Side-chain substitutions in a minibinder directed at a mosquito SOCS box protein

The target was a SOCS box domain-containing protein from mosquitoes (Culicidae), possibly a single domain of it. Its site combined helices and loops, with aliphatic and aromatic side chains among polar and charged ones.

Target sequence: MVVQKMLLFYGADPNIRVVGDVATNAILRPPLAELLASNEHVTPQELHLLLRYGARVILKTQYRDPDGLLNCLSNLHHESAAFRIILDAAEEFDPCMIRRNQQLTDEQRDLLVERASVPRKLKSQIRAHYRRLFGRNLGEFVPPLFIPSELKSYLLYEHSL

Starting 67-residue minibinder: MSLIKKFLEENGVSEDPDELYTSFWKFVKKIDDDDDDDDDDDGLTDEDVKLALKFIDSYVKWSLKNQ

Modelled complex:
């Protein structure tokens, strides 16, 4: 958490891959994918921090979309708050890849397929649009808006699920 | 006529852009909460989404100019 927070605080793109100073020469995951892949007990607070600073939730494999995190979900129990946050924040899906993914539990797969099957609510599409516009500056731009605090919480992923 | 276009025509002469934007978000919430209809017609079209996003872009530009 501290390293990721420092990167976001100093204006690092939360979707940028880190190359060079890392010991590996492989393509590195975005910070959100790395958080999910390397932690067995991802907290809702860690997810909300990265989401607040513009991390995107793309439910595709990384070979289909470099920002994809579909293969990074294996440590999340399907009833966990973290998994529900991922379901709510998801903005792009590949249903074929979700159905075929052997790393998902049957329960995870069923929930992801169901989420991908439902038309997205207008407010969810608007939230995704704001995130594309502001990226890492989302947490700075939203608070001073003259809108209800419930809506600010929704835009920043600080609302109750 | 789209639901978003109708909203903008009925409310687009507000003297206060912040009040209009707040009303727009209340309208969005009402649409999303009322989409439990059993038929396939949910009242939102691709045009509705595009108009909503265009309205938000306009408000964002206004807000940044008037900080």
């Amino acid at each position: 958490m501290v390293v990721q927070k420092m990167l976001l605080f100093y204006g690092a793109d939360p979707n940028i891959r880190v190359v060079g100073d890392v010991a590996t020469n492989a393509i590195l995951r975005p910070p959100l994918a790395e958080l999910l892949a390397s932690n067995e007990h991802v907290t809702p607070q860690e997810l909300h921090l990265l989401l607040r600073y513009g991390a995107r939730v793309i439910l595709k494999t990384q070979y289909r979309d470099p920002d994809g995190l579909l293969n990074c979900l294996s440590n999340l129990h399907h009833e966990s708050a973290a998994f529900r946050i991922i379901l709510d924040a998801a903005e792009e899906f590949d249903p074929c890849m979700i159905r075929r993914n052997q790393q998902l539990t049957d329960e995870q797969r069923d929930l992801l397929v169901e989420r991908a099957s439902v038309p997205r609510k207008l407010k969810s599409q608007i939230r995704a649009h704001y995130r594309r516009l502001f990226g890492r500056n989302l947490g700075e731009f939203v608070p001073p808006l003259f809108i209800p605090s419930e809506l600010k919480s929704y835009l920043l992923y600080e609302h109750s699920l | 006529m789209s639901l978003i276009k109708k909203f903008l025509e009925e409310n687009g002469v507000s003297e206060d852009p912040d009040e209009l934007y707040t009303s727009f978000w209340k309208f969005v919430k009402k649409i999303d909460d009322d989409d439990d209809d059993d038929d396939d017609d949910d009242g939102l079209t691709d045009e509705d989404v595009k108009l909503a996003l265009k309205f938000i872009d306009s408000y964002v530009k206004w807000s940044l100019k008037n900080q």

All structures and binding effects described here were model predictions, not experimental findings. Each step altered the reference, meaning the best binder up to that point. Below, residues numbered up to 67 belong to the binder and those above 100 to the target.

The first step, p.Asp18Ala, replaced a helix 2 aspartate that rested against target Phe146. Computationally, the variant bound comparably to the reference, which was retained. Ala18 made no lasting contact, and Val60 lost its contact with target Phe134, suggesting that neither interaction contributed much.

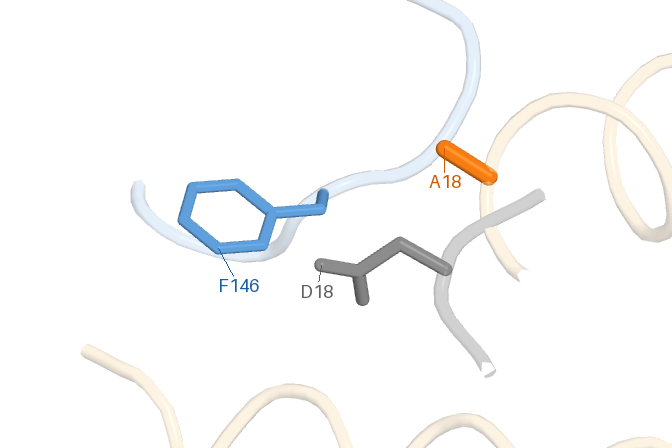
The p.Asp18Ala substitution beside target Phe146, with the old side chain gray, the new one orange and the target blue. Only one of the repeated predictions is pictured each time, with dashes for its possible hydrogen bonds; a bond that most other predictions lack is treated as absent in the text.

Step 2, p.Trp25Val, replaced a helix 2 tryptophan lying against target Lys123, Ile126 and Leu151. Following the substitution, predicted binding was reduced, and tryptophan was kept. The variant could not be placed reliably on the target. Valine was probably too small to span the surface covered by the indole ring.

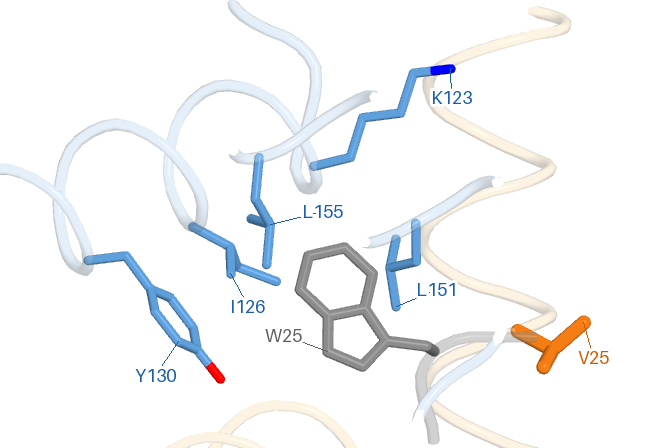
The p.Trp25Val variant overlaid on the reference pose, near target Lys123, Ile126 and Leu151.

Step 3, p.Tyr21Phe, removed the hydroxyl from a helix 2 tyrosine that hydrogen-bonded to target Tyr130 and touched Ile147. The modelled effect on binding was favorable, and the variant became the reference. Phe21 lay against Ile147, Pro148 and Leu151, while Val60 lost contact with Phe134. This nonpolar patch apparently suited a plain aromatic ring well enough to outweigh the lost hydrogen bond.

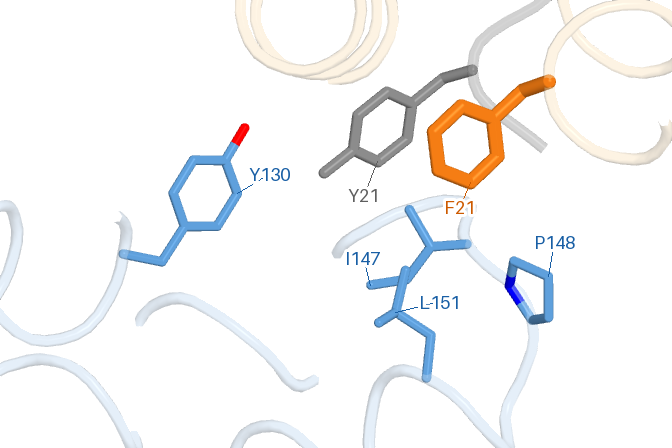
The p.Tyr21Phe substitution among target Tyr130, Ile147, Pro148 and Leu151.

In step 4, p.Val60Ile lengthened a helix 3 side chain that touched target Tyr130. The edited binder was predicted to bind more strongly and was carried forward. Ile60 only grazed Tyr130, Leu145 and Ile147, and Phe21 lost contact with Ile147. The extra carbon may have improved hydrophobic filling, but these light contacts did not clearly explain the gain.

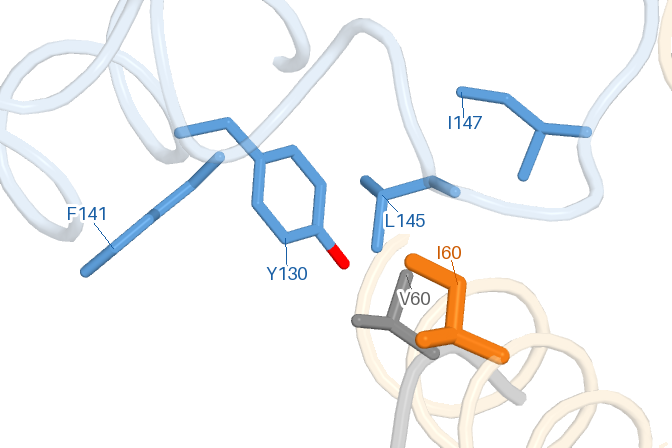
The p.Val60Ile substitution with target Tyr130, Phe141, Leu145 and Ile147.

Step 5, p.Gln67Leu, changed the terminal glutamine, which leaned on target Phe146. Computationally, this binder compared very unfavorably with the reference and was discarded. No dependable bound arrangement emerged. The chain end may have needed a polar amide, although the earlier contact alone did not explain so large a loss.

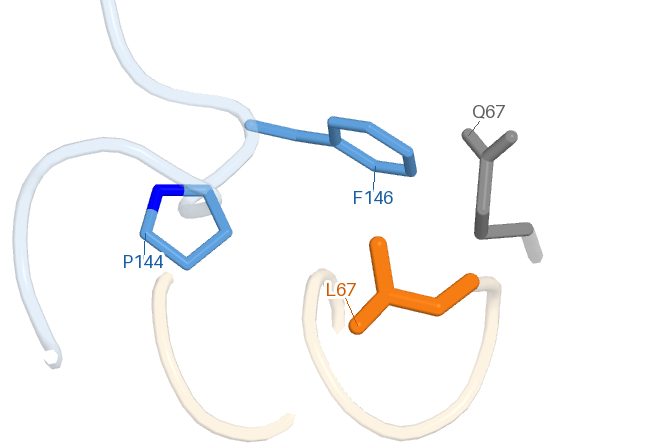
The p.Gln67Leu substitution near target Pro144 and Phe146.

Step 6, p.Ser63Val, replaced a helix 3 serine hydrogen-bonded to the backbone of target Phe146. Following this change, computed binding was reduced, so serine stayed. Val63 touched Leu145, Asp57 gained a hydrogen bond to His129, and Leu64 met Phe141. These additions apparently did not compensate for losing the serine hydroxyl.

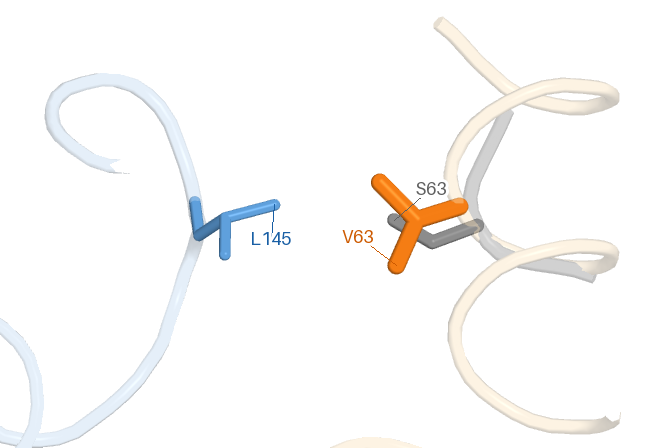
The p.Ser63Val substitution beside target Leu145, with the old binder overlaid on the new pose.

Step 7 combined p.Thr22Asn and p.Leu44Val. Thr22, in helix 2, had no persistent target contact in the reference, while loop residue Leu44 touched target Leu122. The predicted effect was favorable, and both substitutions entered the reference. Asn22 brushed Pro148 and Val44 remained on Leu122, while Tyr59 lost a hydrogen bond to the Phe146 backbone. The contacts offered no clear explanation, and neither substitution could be credited separately.

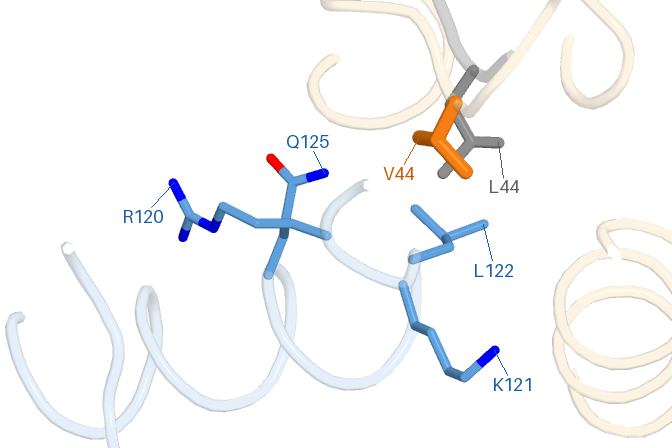
The p.Leu44Val substitution with target Arg120, Lys121, Leu122 and Gln125.

Step 8, p.Trp25Tyr, exchanged the tryptophan, then touching target Lys123 and Leu151, for another aromatic residue. The resulting binder was predicted to bind far less strongly and was not kept. Tyr25 met Pro148 and Leu151 and hydrogen-bonded to Glu150, but no longer reached Lys123. Phe21 regained Ile147 and Tyr59 its backbone bond, whereas Lys29 stopped packing against Glu150, and Tyr59 and Ile60 against Ile147. Together with the valine result, this suggested that the position needed the breadth of an indole.

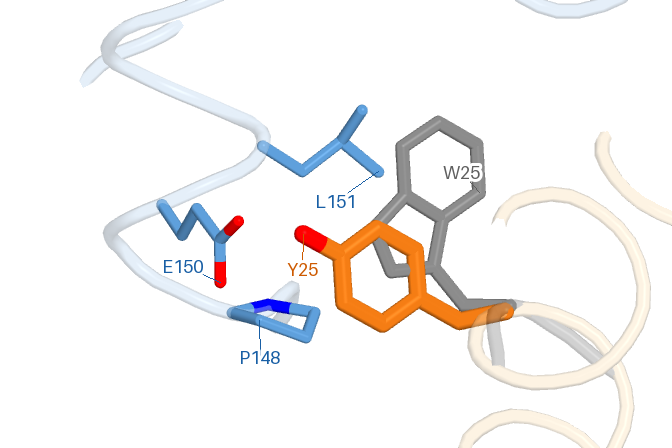
The p.Trp25Tyr substitution near target Pro148, Glu150 and Leu151, with the old binder overlaid on the new pose.

In step 9, p.Ser63Gly removed a side chain resting against target Phe146. Computationally, the variant bound less well than the reference, which was retained. Gly63 made only marginal contact with Phe146. Like valine, glycine lacks a hydroxyl, which could account for both losses; it may also have loosened the helix.

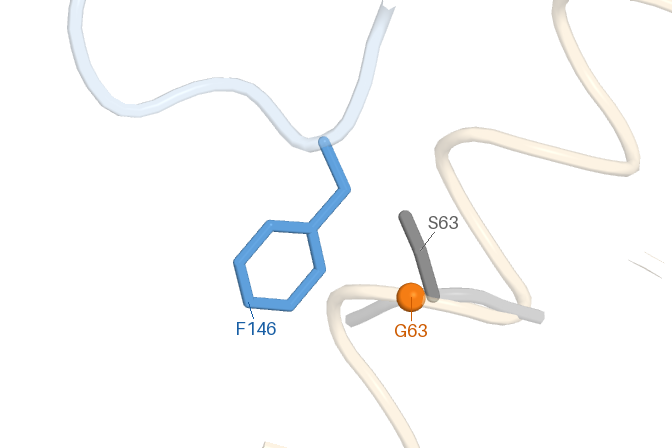
The p.Ser63Gly substitution beside target Phe146, with the old binder overlaid on the new pose.

Step 10 paired p.Phe21Tyr with p.Leu53Ala. Phe21 touched target Pro148 and Leu151, and Leu53, in helix 3, touched Ile126, His129 and Tyr130. Following these substitutions, predicted binding was sharply reduced, and both were dropped. The model found no convincing complex. Restoring the hydroxyl reversed an earlier gain and alanine probably left a cavity, but their shares were unresolved.

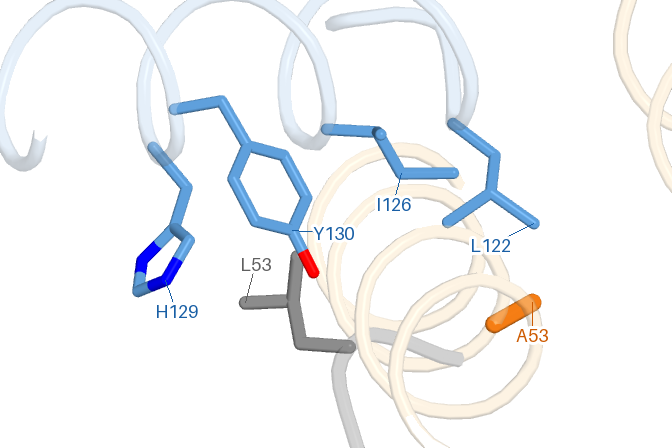
The p.Leu53Ala substitution overlaid on the reference pose, with target Leu122, Ile126, His129 and Tyr130.

Step 11 introduced p.Asp32Asn and p.Asp35Gln. Asp32, in helix 2, lay against target Lys121 and Leu122, made a backbone hydrogen bond with Lys121, and bonded to the backbones of Leu122 and Lys123. Loop residue Asp35 had no stable contact. The computed effect was detrimental, and both aspartates stayed. Asn32 touched Lys121 and Lys123 but kept only the hydrogen bond to Lys123, while Gln35 met Lys121 and bonded to the Leu122 backbone. A carboxylate at position 32 may have accepted backbone hydrogen bonds better, although neither change was tested alone.

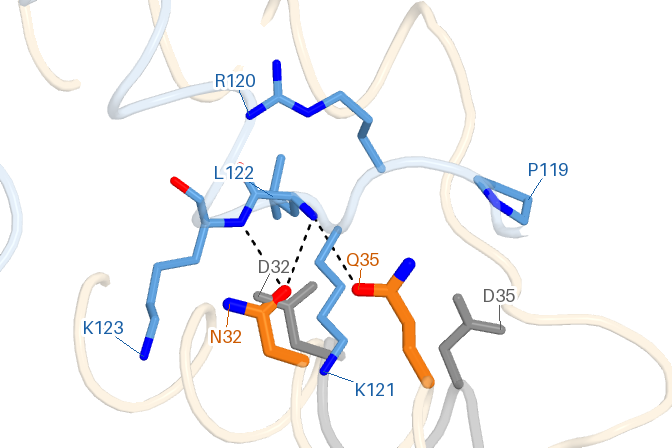
The p.Asp32Asn and p.Asp35Gln substitutions alongside target Pro119 through Lys123.

Step 12, p.Asp40Leu, altered a loop aspartate with no lasting target contact. The edited binder was predicted to bind about as strongly, and the reference stood. Leu40 also formed no stable contact, consistent with a position outside the interface.

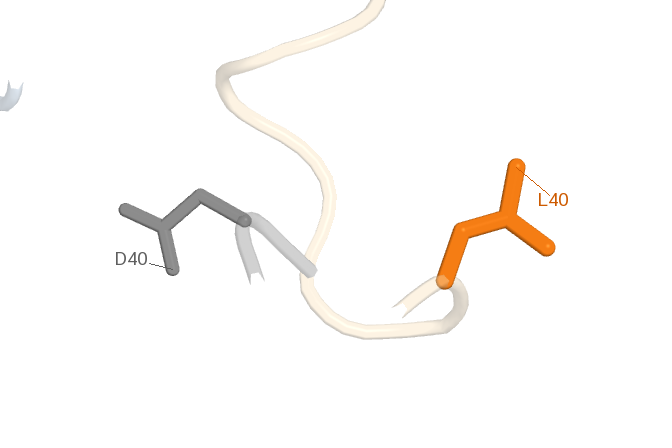
The p.Asp40Leu substitution, with the old binder overlaid on the new pose and no target residue close enough to draw.

Step 13 combined p.Ala52Leu and p.Leu53Arg in helix 3. Both original residues touched target Ile126, and Leu53 also met His129 and Tyr130. Computationally, the variant bound far worse than the reference and was rejected. Its position on the target was uncertain. Crowding by leucine, burial of the arginine charge beside Ile126, or both could have been responsible.

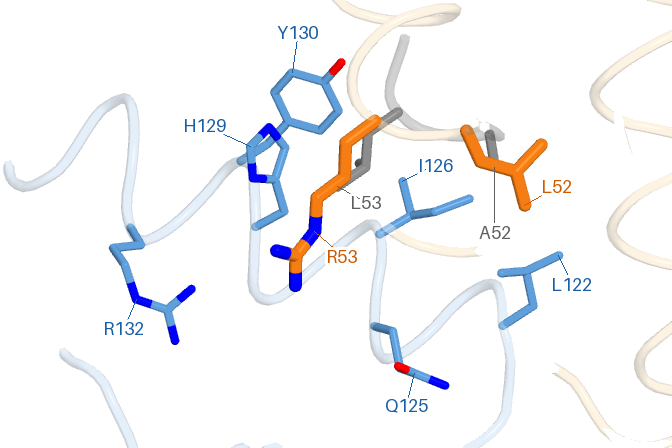
The p.Ala52Leu and p.Leu53Arg substitutions near target Gln125, Ile126, His129 and Tyr130.

In step 14, p.Tyr59His replaced a helix 3 tyrosine lying against target Ile147. Following the substitution, predicted binding was enhanced, and the variant became the reference. His59 hydrogen-bonded to the Phe146 backbone. Phe21 gained contact with Ile147, Phe24 with Ile126, and Trp25 with Pro148, while Leu53 and Asp57 lost their interactions with Tyr130, and Ile60 left Leu145. The smaller polar ring may have secured the target loop while letting helix 2 settle closer.

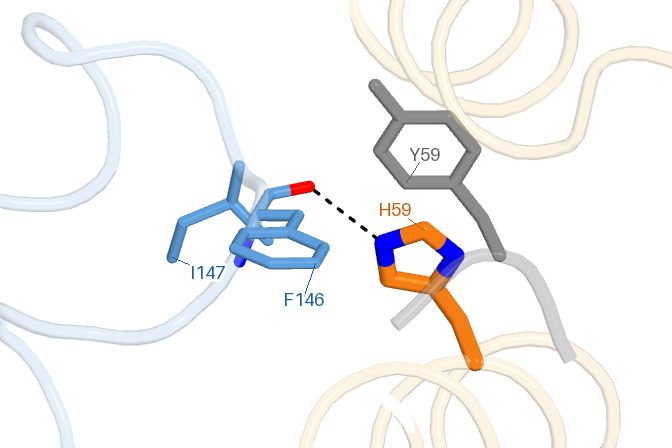
The p.Tyr59His substitution beside target Phe146 and Ile147.

Step 15 paired p.Phe27Asp with p.Leu64Met. Phe27, in helix 2, had no persistent target contact, and Leu64, in helix 3, only skimmed target Leu145. The modelled effect was strongly detrimental, and neither was kept. No reliable complex was obtained. Aspartate may have disrupted the binder's own packing at position 27, but a contribution from methionine could not be excluded.

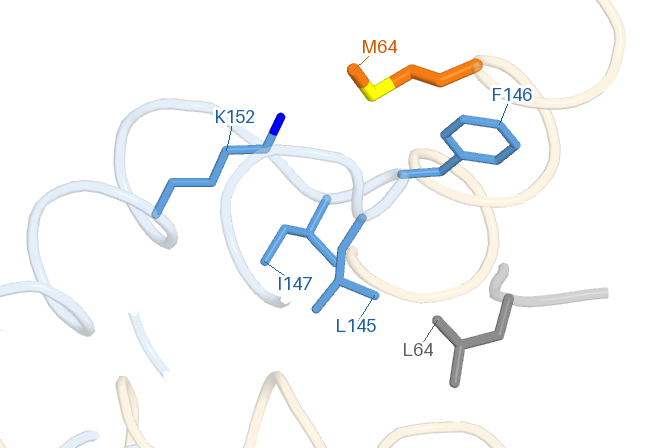
The p.Leu64Met substitution overlaid on the reference pose, near target Leu145, Phe146, Ile147 and Lys152.

Step 16, p.Asp37Lys, reversed the charge of a loop residue without stable target contacts. This binder was predicted to bind about as strongly as the reference, which remained in place. Lys37 likewise found no lasting partner, suggesting that charge mattered little there.

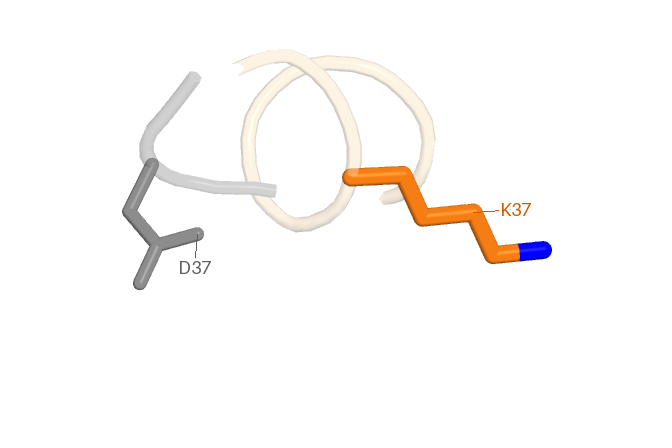
The p.Asp37Lys substitution, with the old binder overlaid on the new pose and no target residue within drawing range.

The best design was that of step 14, carrying p.Tyr21Phe, p.Thr22Asn, p.Leu44Val, p.Tyr59His and p.Val60Ile. It was predicted to bind far better than the starting binder, with a confidently modelled interface.

Final sequence: MSLIKKFLEENGVSEDPDELFNSFWKFVKKIDDDDDDDDDDDGVTDEDVKLALKFIDSHIKWSLKNQ

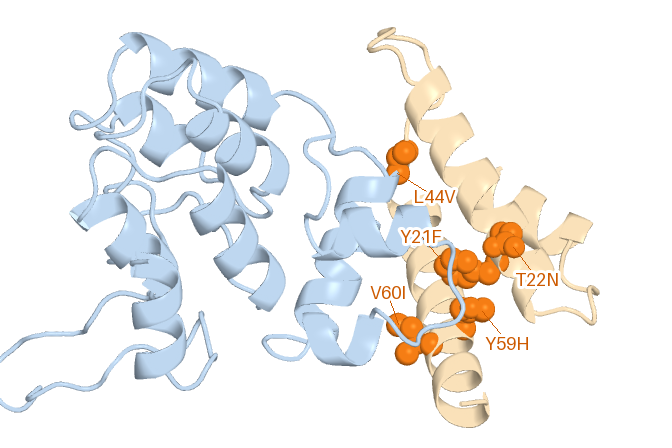
The final complex, with the target pale blue, the binder pale orange and the substituted side chains as orange spheres.

Overall, the predictions favored a hydrophobic face built from two binder helices. On helix 2, phenylalanine at 21 and tryptophan at 25 covered target Pro148 and Leu151, with Phe24 and Val28 against Ile126. On helix 3, aliphatic Leu53 and Ile56 also met Ile126, and Ile60 reached Tyr130, Leu133 and Phe134. Around this face, the favored design placed polar groups against target backbone: Asp32 at Lys121 through Lys123, His59 and Ser63 at Phe146, and Gln67 at Pro144. Lys29 formed a salt bridge with Glu150 and Asp57 a hydrogen bond with His129, although neither was varied.

The predictions disfavored smaller residues at 25, valine or glycine at 63, and leucine at 67. Paired substitutions argued, less specifically, against neutralizing Asp32, enlarging Ala52, shrinking or charging Leu53, and placing a charge at 27. The substitutions tried at 18, 37 and 40 made little predicted difference.